User: The target is a ChlI/MoxR AAA lid domain-containing protein from Chloroflexota: MPFPPEGDLLEIARRTTGESTPQLKSVADAGAILAAQRTAREVPIAEHVLRYAARLVSATHPDRTELDSVRRYVRWGASPRGLQALVLGGKVRALLEGRYNVAFDDLNAIAQPALRHRIFLQFEAEADGITADRIISEILEHTSKEPANK

The starting design is a 91-residue minibinder: HEDEDEEEEEALLIMLKRMLNDFEEAVEAFKENRNGDPKTRKDLLIKLIVLFLDLKEDLEEAWEEGRLVDVVEEFMERLMELAKEVFEILQ

Co-folded model of the target and the binder:
């Protein structure tokens, strides 16, 4: 298990709880996950990666998107909290992959769980069988990793 | 407006419910794959942690804002219970 490699969740728990890793089972189980949250937040994110995350969130909004499906099927795009969720999720993935930097692929890999419930669809989406996951997939396929105006 | 506040609170409740269900499903998938392919287990663990942290943060914010307090307490208890199951597997 490569978390970030397999022992790193335990190491994170050790650093943040002050307890030995072999002894963190029942008492610190939720605490270990919370400690991972604190360490993940410290993972740096380069400005151009953060701008990409912002473009993903912005693309969920009907008035900011180039995608006909978003214009037609999305009532409300993801709020700034959606951006916070996306960035934190990317940091978690980077950390668990053994990196102290966020890559575009980190954001792409967790975009569905991070944004699925923060995009609110028009009635027509349900009638046409359009899901938030499909909308997010289209956004990921069509959003430039390089900003037009840098 | 009172109608907008009720609609927003209902939307928040629906969102929190769906997030908890997603987390429950992720926990079950992780349990089903505890002896599975290492890459699959890692990907499921990453998803699990992301969902946990995301839901926990929204629950804490709702609690701090005094919104849906009883539901938030219930969901937080369930969230921690499920996280304990994951931790026992990781042990």
């Amino acid at each position: 298990m490569p978390f970030p490699p397999e022992g790193d969740l335990l190491e994170i728990a050790r650093r943040t709880t002050g307890e030995s890793t072999p002894q963190l089972k029942s008492v610190a189980d939720a605490g270990a996950i919370l400690a991972a949250q604190r360490t993940a937040r410290e993972v740096p994110i380069a400005e151009h990666v953060l701008r990409y995350a912002a473009r993903l969130v912005s693309a969920t909004h009907p008035d900011r998107t180039e995608l006909d499906s978003v214009r037609r099927y999305v009532r409300w795009g993801a709020s700034p909290r959606g951006l916070q969720a996306l960035v934190l999720g990317g940091k978690v993935r980077a950390l668990l992959e053994g990196r102290y930097n966020v890559a575009f692929d980190d954001l792409n890999a967790i975009a569905q769980p991070a944004l699925r419930h923060r995009i609110f669809l028009q009635f027509e989406a349900e009638a046409d069988g359009i899901t938030a996951d499909r909308i997010i997939s289209e956004i990921l396929e069509h959003t430039s990793k390089e900003p037009a105006n840098k | 407006h009172e109608d907008e506040d009720e609609e927003e609170e209902e939307a928040l409740l629906i969102m929190l419910k769906r997030m908890l269900n997603d987390f429950e499903e992720a926990v079950e998938a992780f349990k089903e794959n505890r002896n599975g392919d290492p890459k699959t287990r890692k990907d499921l663990l990453i998803k699990l942690i992301v969902l946990f942290l995301d839901l926990k943060e929204d629950l804490e914010e709702a609690w701090e804002e005094g919104r849906l307090v009883d539901v938030v307490e219930e969901f937080m208890e369930r969230l921690m219970e499920l996280a304990k199951e994951v931790f026992e597997i990781l042990q």

Where do they meet?

Model: The binder's second helix lies across target helices bearing hydrophobic residues such as Ile33, Val92, Leu96 and Pro113, flanked by arginines. Its first helix rests against target His117. All structures and outcomes here are computed predictions, presumably reasonable guesses but never measurements.

User: Taking the start as the current lead, does the first step, Asp5Glu + Leu53Phe, improve predicted binding?

Model: No, predicted binding declines. Binder residue 5 has no steady contact either way. Phe53 keeps the leucine's contact with target Gln37 and adds Ile33, while the binder shifts and gains salt bridges to target Arg81. These gains leave the decline unexplained.

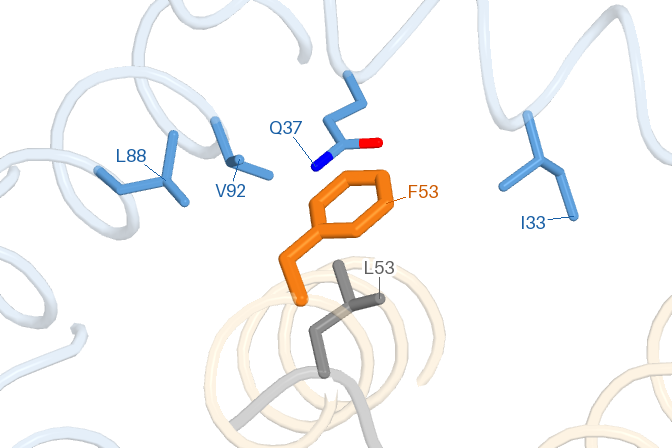
Leu53Phe near target Ile33 and Gln37, with the old side chain gray, the new one orange and target residues blue. In every panel, a dashed line is a polar contact in that particular model; the text goes by what most predictions agree on, which may be fewer bonds.

User: My colleague expects Lys47Leu + Leu53Phe + Asp54Asn + Phe87Ala to bind more poorly. Is that so?

Model: No, it is predicted to bind more strongly and becomes the current lead. Leu47 reaches target Pro113, which the lysine did not, and Phe53 now rests on target Ile33, Leu34, Gln37 and Leu88. Binder residues 54 and 87 only graze the target before and after. Added hydrophobic contact may help, but no single mutation can take the credit.

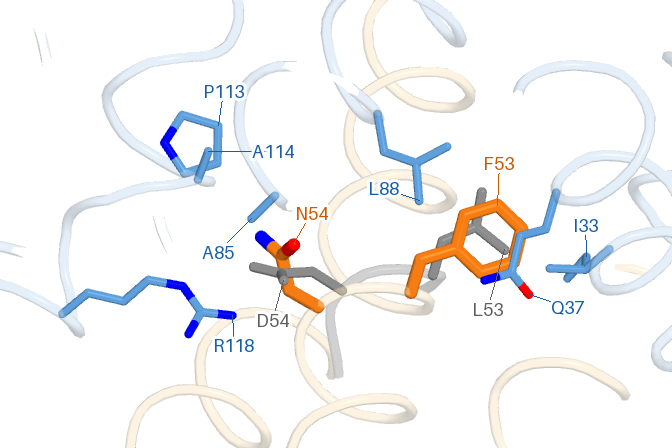
Leu53Phe and Asp54Asn among target Ile33, Gln37, Leu88, Pro113 and Arg118.

User: Is Met15Phe + Phe53Met + Ala87Tyr + Leu90Met tolerated without loss of predicted affinity?

Model: No, predicted affinity falls sharply. Met53 gives up target Ile33 and Leu34 while gaining Val92, and binder Leu51 leaves target Pro113. Phe15 and Tyr87 add contacts, and Met90 makes no steady one. A flexible chain may fill the space at 53 less well than a ring.

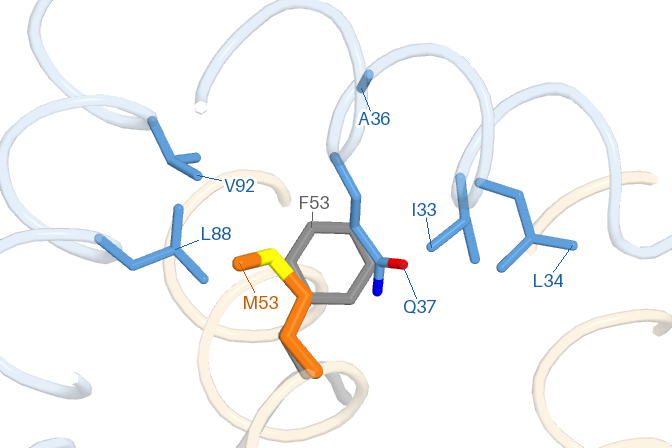
Phe53Met beside target Ile33, Leu34, Leu88 and Val92.

User: Does Ala83Ile + Lys84Glu show enhanced affinity in the model?

Model: Yes, predicted affinity is enhanced, and both mutations carry forward. In the binder's third helix, residue 83 trades target Ala30 for Ile33, a plausible hydrophobic match, while Glu84 just brushes Ala30. The binder also shifts, letting its Lys56 hydrogen-bond to target Gln37.

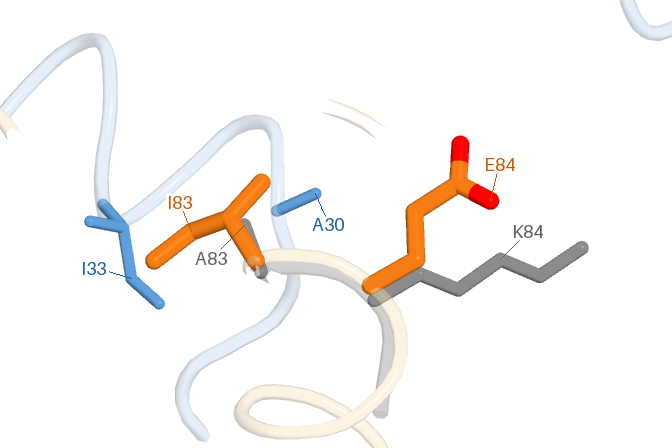
Ala83Ile and Lys84Glu near target Ala30 and Ile33.

User: Comment on whether Leu47Phe + Phe52Val + Glu61Phe + Leu90Arg favors predicted binding.

Model: It strongly disfavors predicted binding. Val52 loses the phenylalanine's hold on target Ile33 and Leu34, and Arg90 loses the leucine's contact with target Ala28. Stripping that hydrophobic cover probably outweighs the new contacts of Phe47 with target Ile110 and Phe61 with target Arg81.

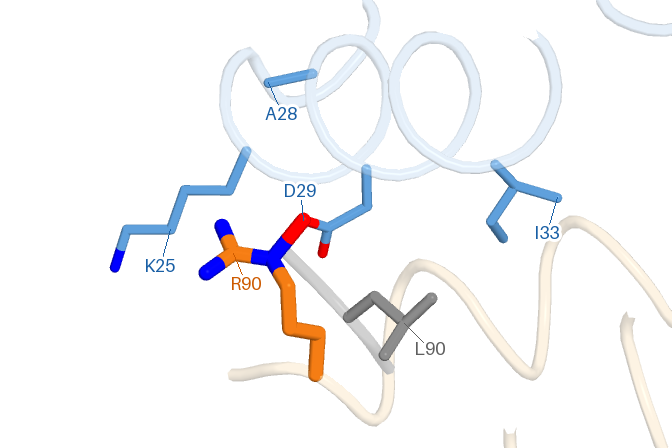
Leu90Arg near target Ala28, Asp29 and Ile33.

User: Does Ala11Ser + Ile46Leu + Phe53Val + Val86Ile improve on the current lead?

Model: No, predicted binding declines steeply. Ser11 loses target Phe120, and the small Val53 loses target Ile33, Ala36 and Val92, though it gains Leu88. Leu46 touches more of the target than isoleucine did, and residue 86 stays marginal. The lost nonpolar packing is a likely cause.

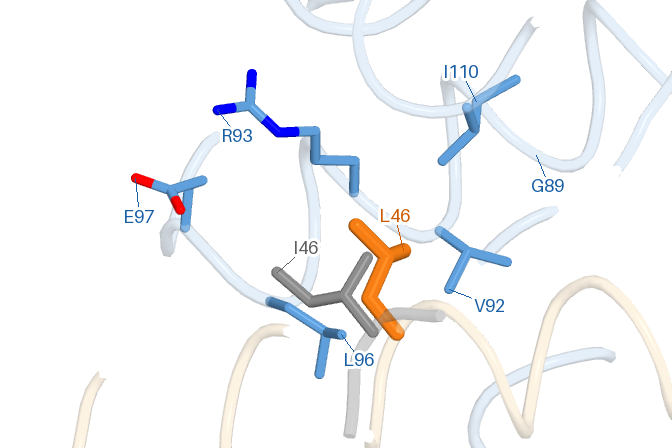
Ile46Leu among target Val92, Arg93, Leu96 and Ile110.

User: My colleague thinks Ile46Val + Glu57Gln should bind more poorly. Do the predictions agree?

Model: Yes, predicted binding is weaker. Val46 still meets target Arg93 and Leu96, with a smaller side chain. Neutral Gln57 loses salt bridges to target Arg41 and Arg81 and a hydrogen bond to Gln37. Either mutation could be responsible.

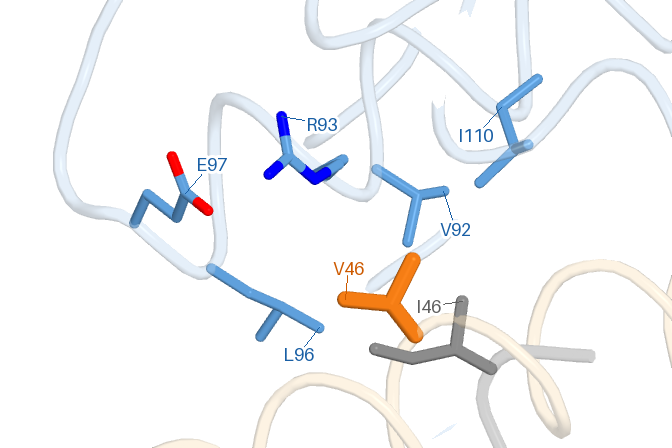
Ile46Val beside target Arg93 and Leu96.

User: Does the model tolerate Glu7Ala + Lys42Arg + Phe53Arg + Met80Val?

Model: No, much of the predicted affinity is lost. Arg53 puts a charge into a largely nonpolar spot and loses target Ile33, Ala36 and Val92, while binder Val50 slips off target Gly89 and Val92. That seems the likeliest cause, since Arg42 keeps the lysine's contacts and binder residues 7 and 80 had little to lose.

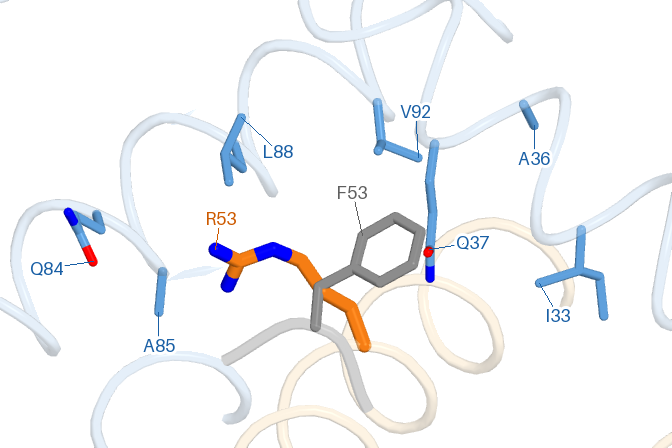
Phe53Arg among target Ile33, Gln37, Leu88 and Val92.

User: Does Ala11Lys + Ile49Leu + Asp58Thr + Glu61Asp enhance predicted affinity?

Model: Yes, predicted affinity rises, making this the current lead. Lys11 spans target Trp76 and Phe120, where alanine reached only Phe120, and Leu49 stays on target Val92. Thr58 exchanges salt bridges with target Arg81 and Arg118 for a hydrogen bond to Arg118, while Asp61 now pairs with Arg81. Binder Val50 also gains target Ile110 and Pro113. The benefit may be shared among these changes.

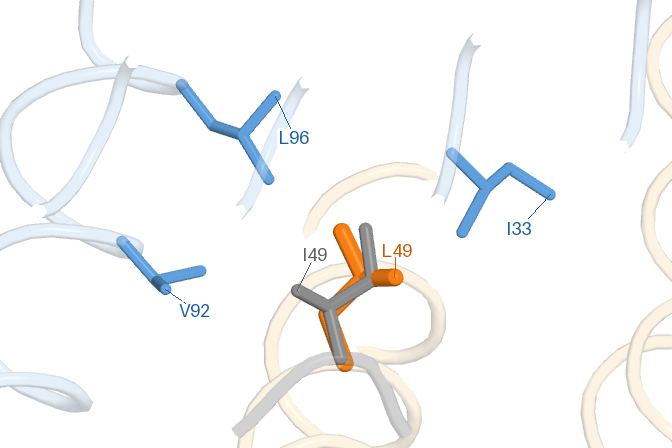
Ile49Leu beside target Ile33, Val92 and Leu96.

User: Does Lys42Arg + Phe53Lys + Val72Ala + Glu88Asp favor or disfavor modelled binding?

Model: It heavily disfavors predicted binding, and the model cannot place the binder reliably, so new contacts are unknown. Binder Phe53 lay against target Gln37, Leu88 and Val92, whereas the other three positions had little or no contact. Burying a lysine there is the main suspect.

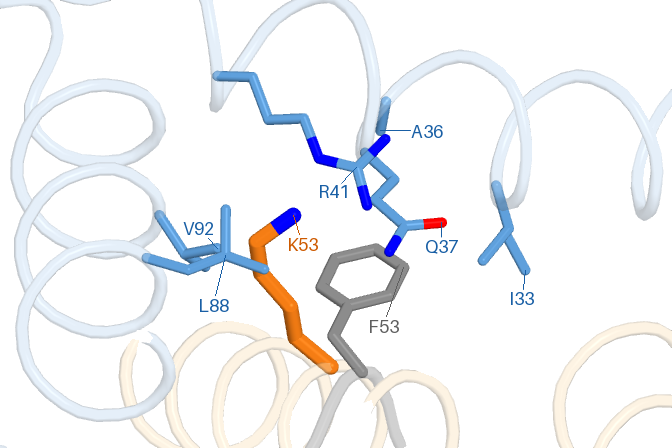
Phe53Lys, laid onto the earlier design's pose, near target Gln37, Leu88 and Val92.

User: Does predicted binding improve with Met15Tyr + Val50Leu + Asp61Trp + Gln91Arg?

Model: No, it is predicted to be far weaker. Tyr15 loses target Phe120, Trp61 forfeits the salt bridge to target Arg81, and Arg91 only skims target Asp29. Leu50 keeps the valine's partners, but its bulk may push neighbors away: binder Leu51 leaves target Pro113, and binder Asn54 loses its hydrogen bonds to the target backbone.

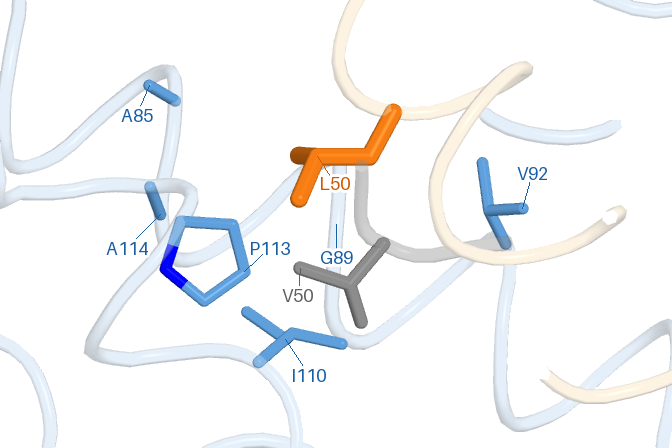
Val50Leu among target Gly89, Ile110, Pro113 and Ala114.

User: Is my colleague right to expect poorer binding from Ile14Met + Leu49Lys + Asp61Glu + Ile83Tyr?

Model: Yes, predicted binding is much poorer. Lys49 sets a charge against hydrophobic target Val92, and Tyr83 loses target Ile33. Met14 and Glu61 keep their partners, target Phe120 and Arg81, so positions 49 and 83 look more suspect.

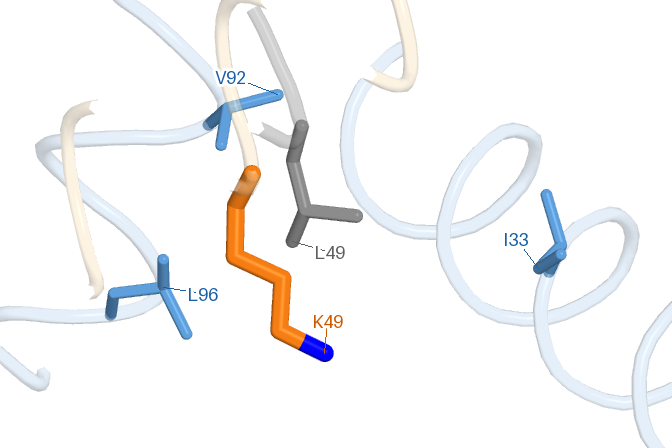
Leu49Lys beside target Ile33, Val92 and Leu96.

User: Is Glu7Asp + Lys42Pro + Leu49Val + Phe53Ile expected to be tolerated?

Model: No, predicted affinity drops. The shorter Asp7 loses target Arg75 and Trp76, and Pro42 has no steady contact. Val49 keeps target Val92 and adds Leu96, but Ile53 no longer reaches Val92. Hydrophobicity alone may not suffice at 53.

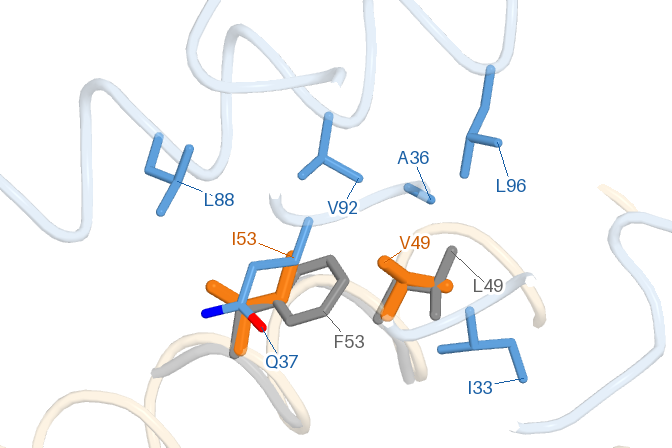
Phe53Ile and Leu49Val near target Gln37, Leu88, Val92 and Leu96.

User: Does Glu25Lys + Arg41Gln + Leu48Ala + Trp63Tyr show enhanced affinity in the model?

Model: No, predicted affinity is comparable, and the current lead stays. The first three positions have no steady target contact. Tyr63 loses the tryptophan's contacts with target Pro2 and Phe3, and binder Glu7 loses target Arg75 and Trp76, suggesting that these contacts matter little.

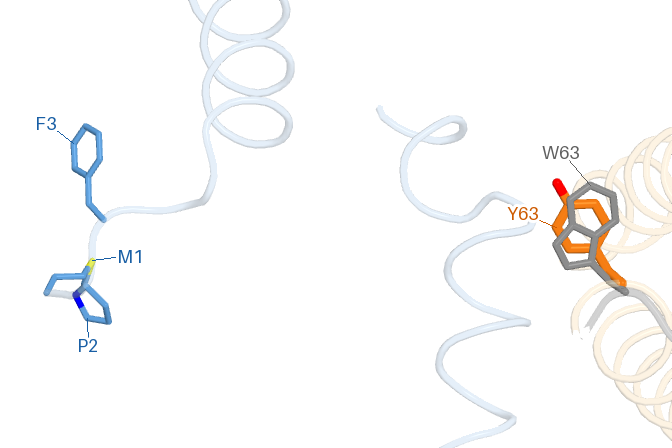
Trp63Tyr near target Met1, Pro2 and Phe3.

User: Comment on whether Lys42Arg + Leu47Thr favors or disfavors predicted binding.

Model: It is predicted to do neither, so it is not kept. Arg42 grazes target Leu96 and Glu97 as lysine did, and Thr47 still rests on target Pro113. This suggests Lys42Arg did not drive the earlier losses.

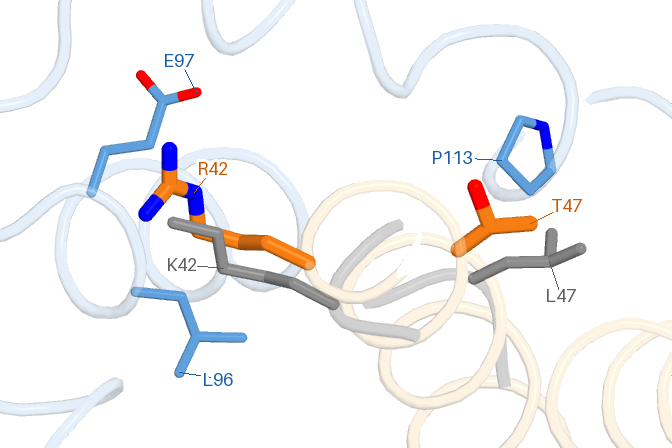
Lys42Arg and Leu47Thr near target Leu96, Glu97 and Pro113.

User: Does Lys11Trp + Trp63Met improve predicted binding?

Model: No, predicted binding is on a par, leaving the current lead in place. Trp11 covers target Trp76 and Phe120 as lysine did, so reach may matter more than charge there. Met63 lets go of target Pro2 and Phe3, again with no evident cost.

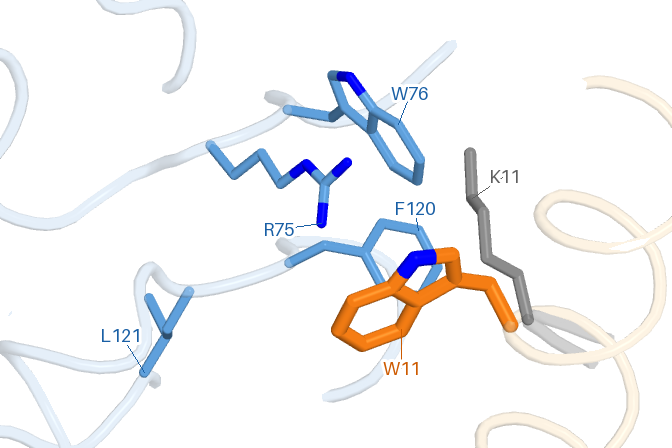
Lys11Trp beside target Trp76 and Phe120.

User: My colleague expects Asn21Asp + Glu57Gly to bind more poorly. Is that the prediction?

Model: No, predicted binding is comparable, and neither mutation is kept. Binder residue 21 has no steady contact, while Gly57 loses the bonds to target Gln37 and Arg41. They appear dispensable, which casts suspicion on Ile46Val in the earlier pair, although the background differed.

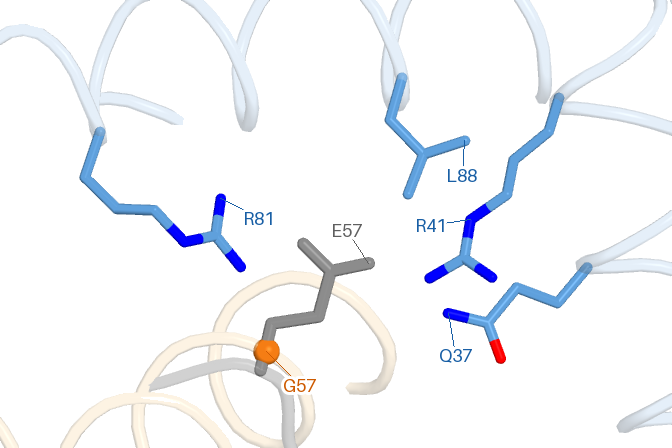
Glu57Gly near target Gln37, Arg41 and Arg81.

User: Which design is best overall?

Model: The one from the Ala11Lys + Ile49Leu + Asp58Thr + Glu61Asp step, which also carries Lys47Leu + Leu53Phe + Asp54Asn + Phe87Ala and Ala83Ile + Lys84Glu. It is predicted to bind far better than the start, with a confidently modelled interface: HEDEDEEEEEKLLIMLKRMLNDFEEAVEAFKENRNGDPKTRKDLLILLLVLFFNLKETLEDAWEEGRLVDVVEEFMERLMELIEEVAEILQ

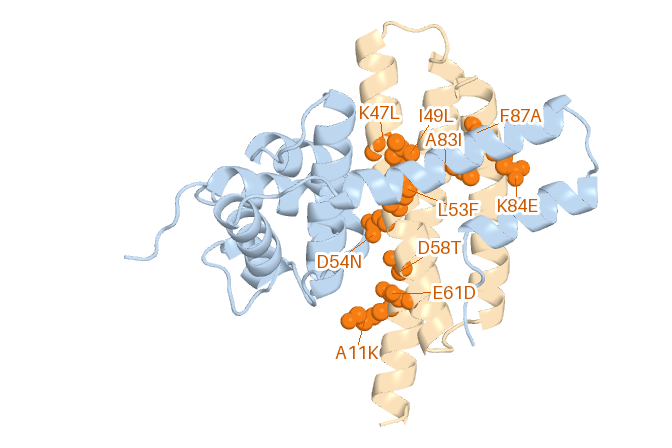
The final complex, with the target pale blue, the binder pale orange and side chains that differ from the start as orange spheres.

User: What does this target want from a binder?

Model: The predictions favor a snug hydrophobic face on the binder's second helix: Ile46 on target Arg93 and Leu96, Leu49 on Val92, a compact Val50 by Gly89 and Pro113, and aromatic Phe52 and Phe53 over the patch around Ile33 and Leu88. Binder Ile83 and Leu90 add cover on target Ile33, and a long side chain at binder position 11 reaches target Trp76 and Phe120.

Around that core, they favor polar partners: binder Asn54 for the target backbone at Pro113 and Ala114, Thr58 for target Arg118, and an acid at 61 for target Arg81. Binder positions 42, 57 and 63 look permissive.

They disfavor charge at binder positions 49 and 53, extra bulk at 50 and smaller side chains at 52 or 53. Every variant that replaces Phe53 fares worse, although introducing it does not always help. Because mutations always come in groups, each preference remains an inference.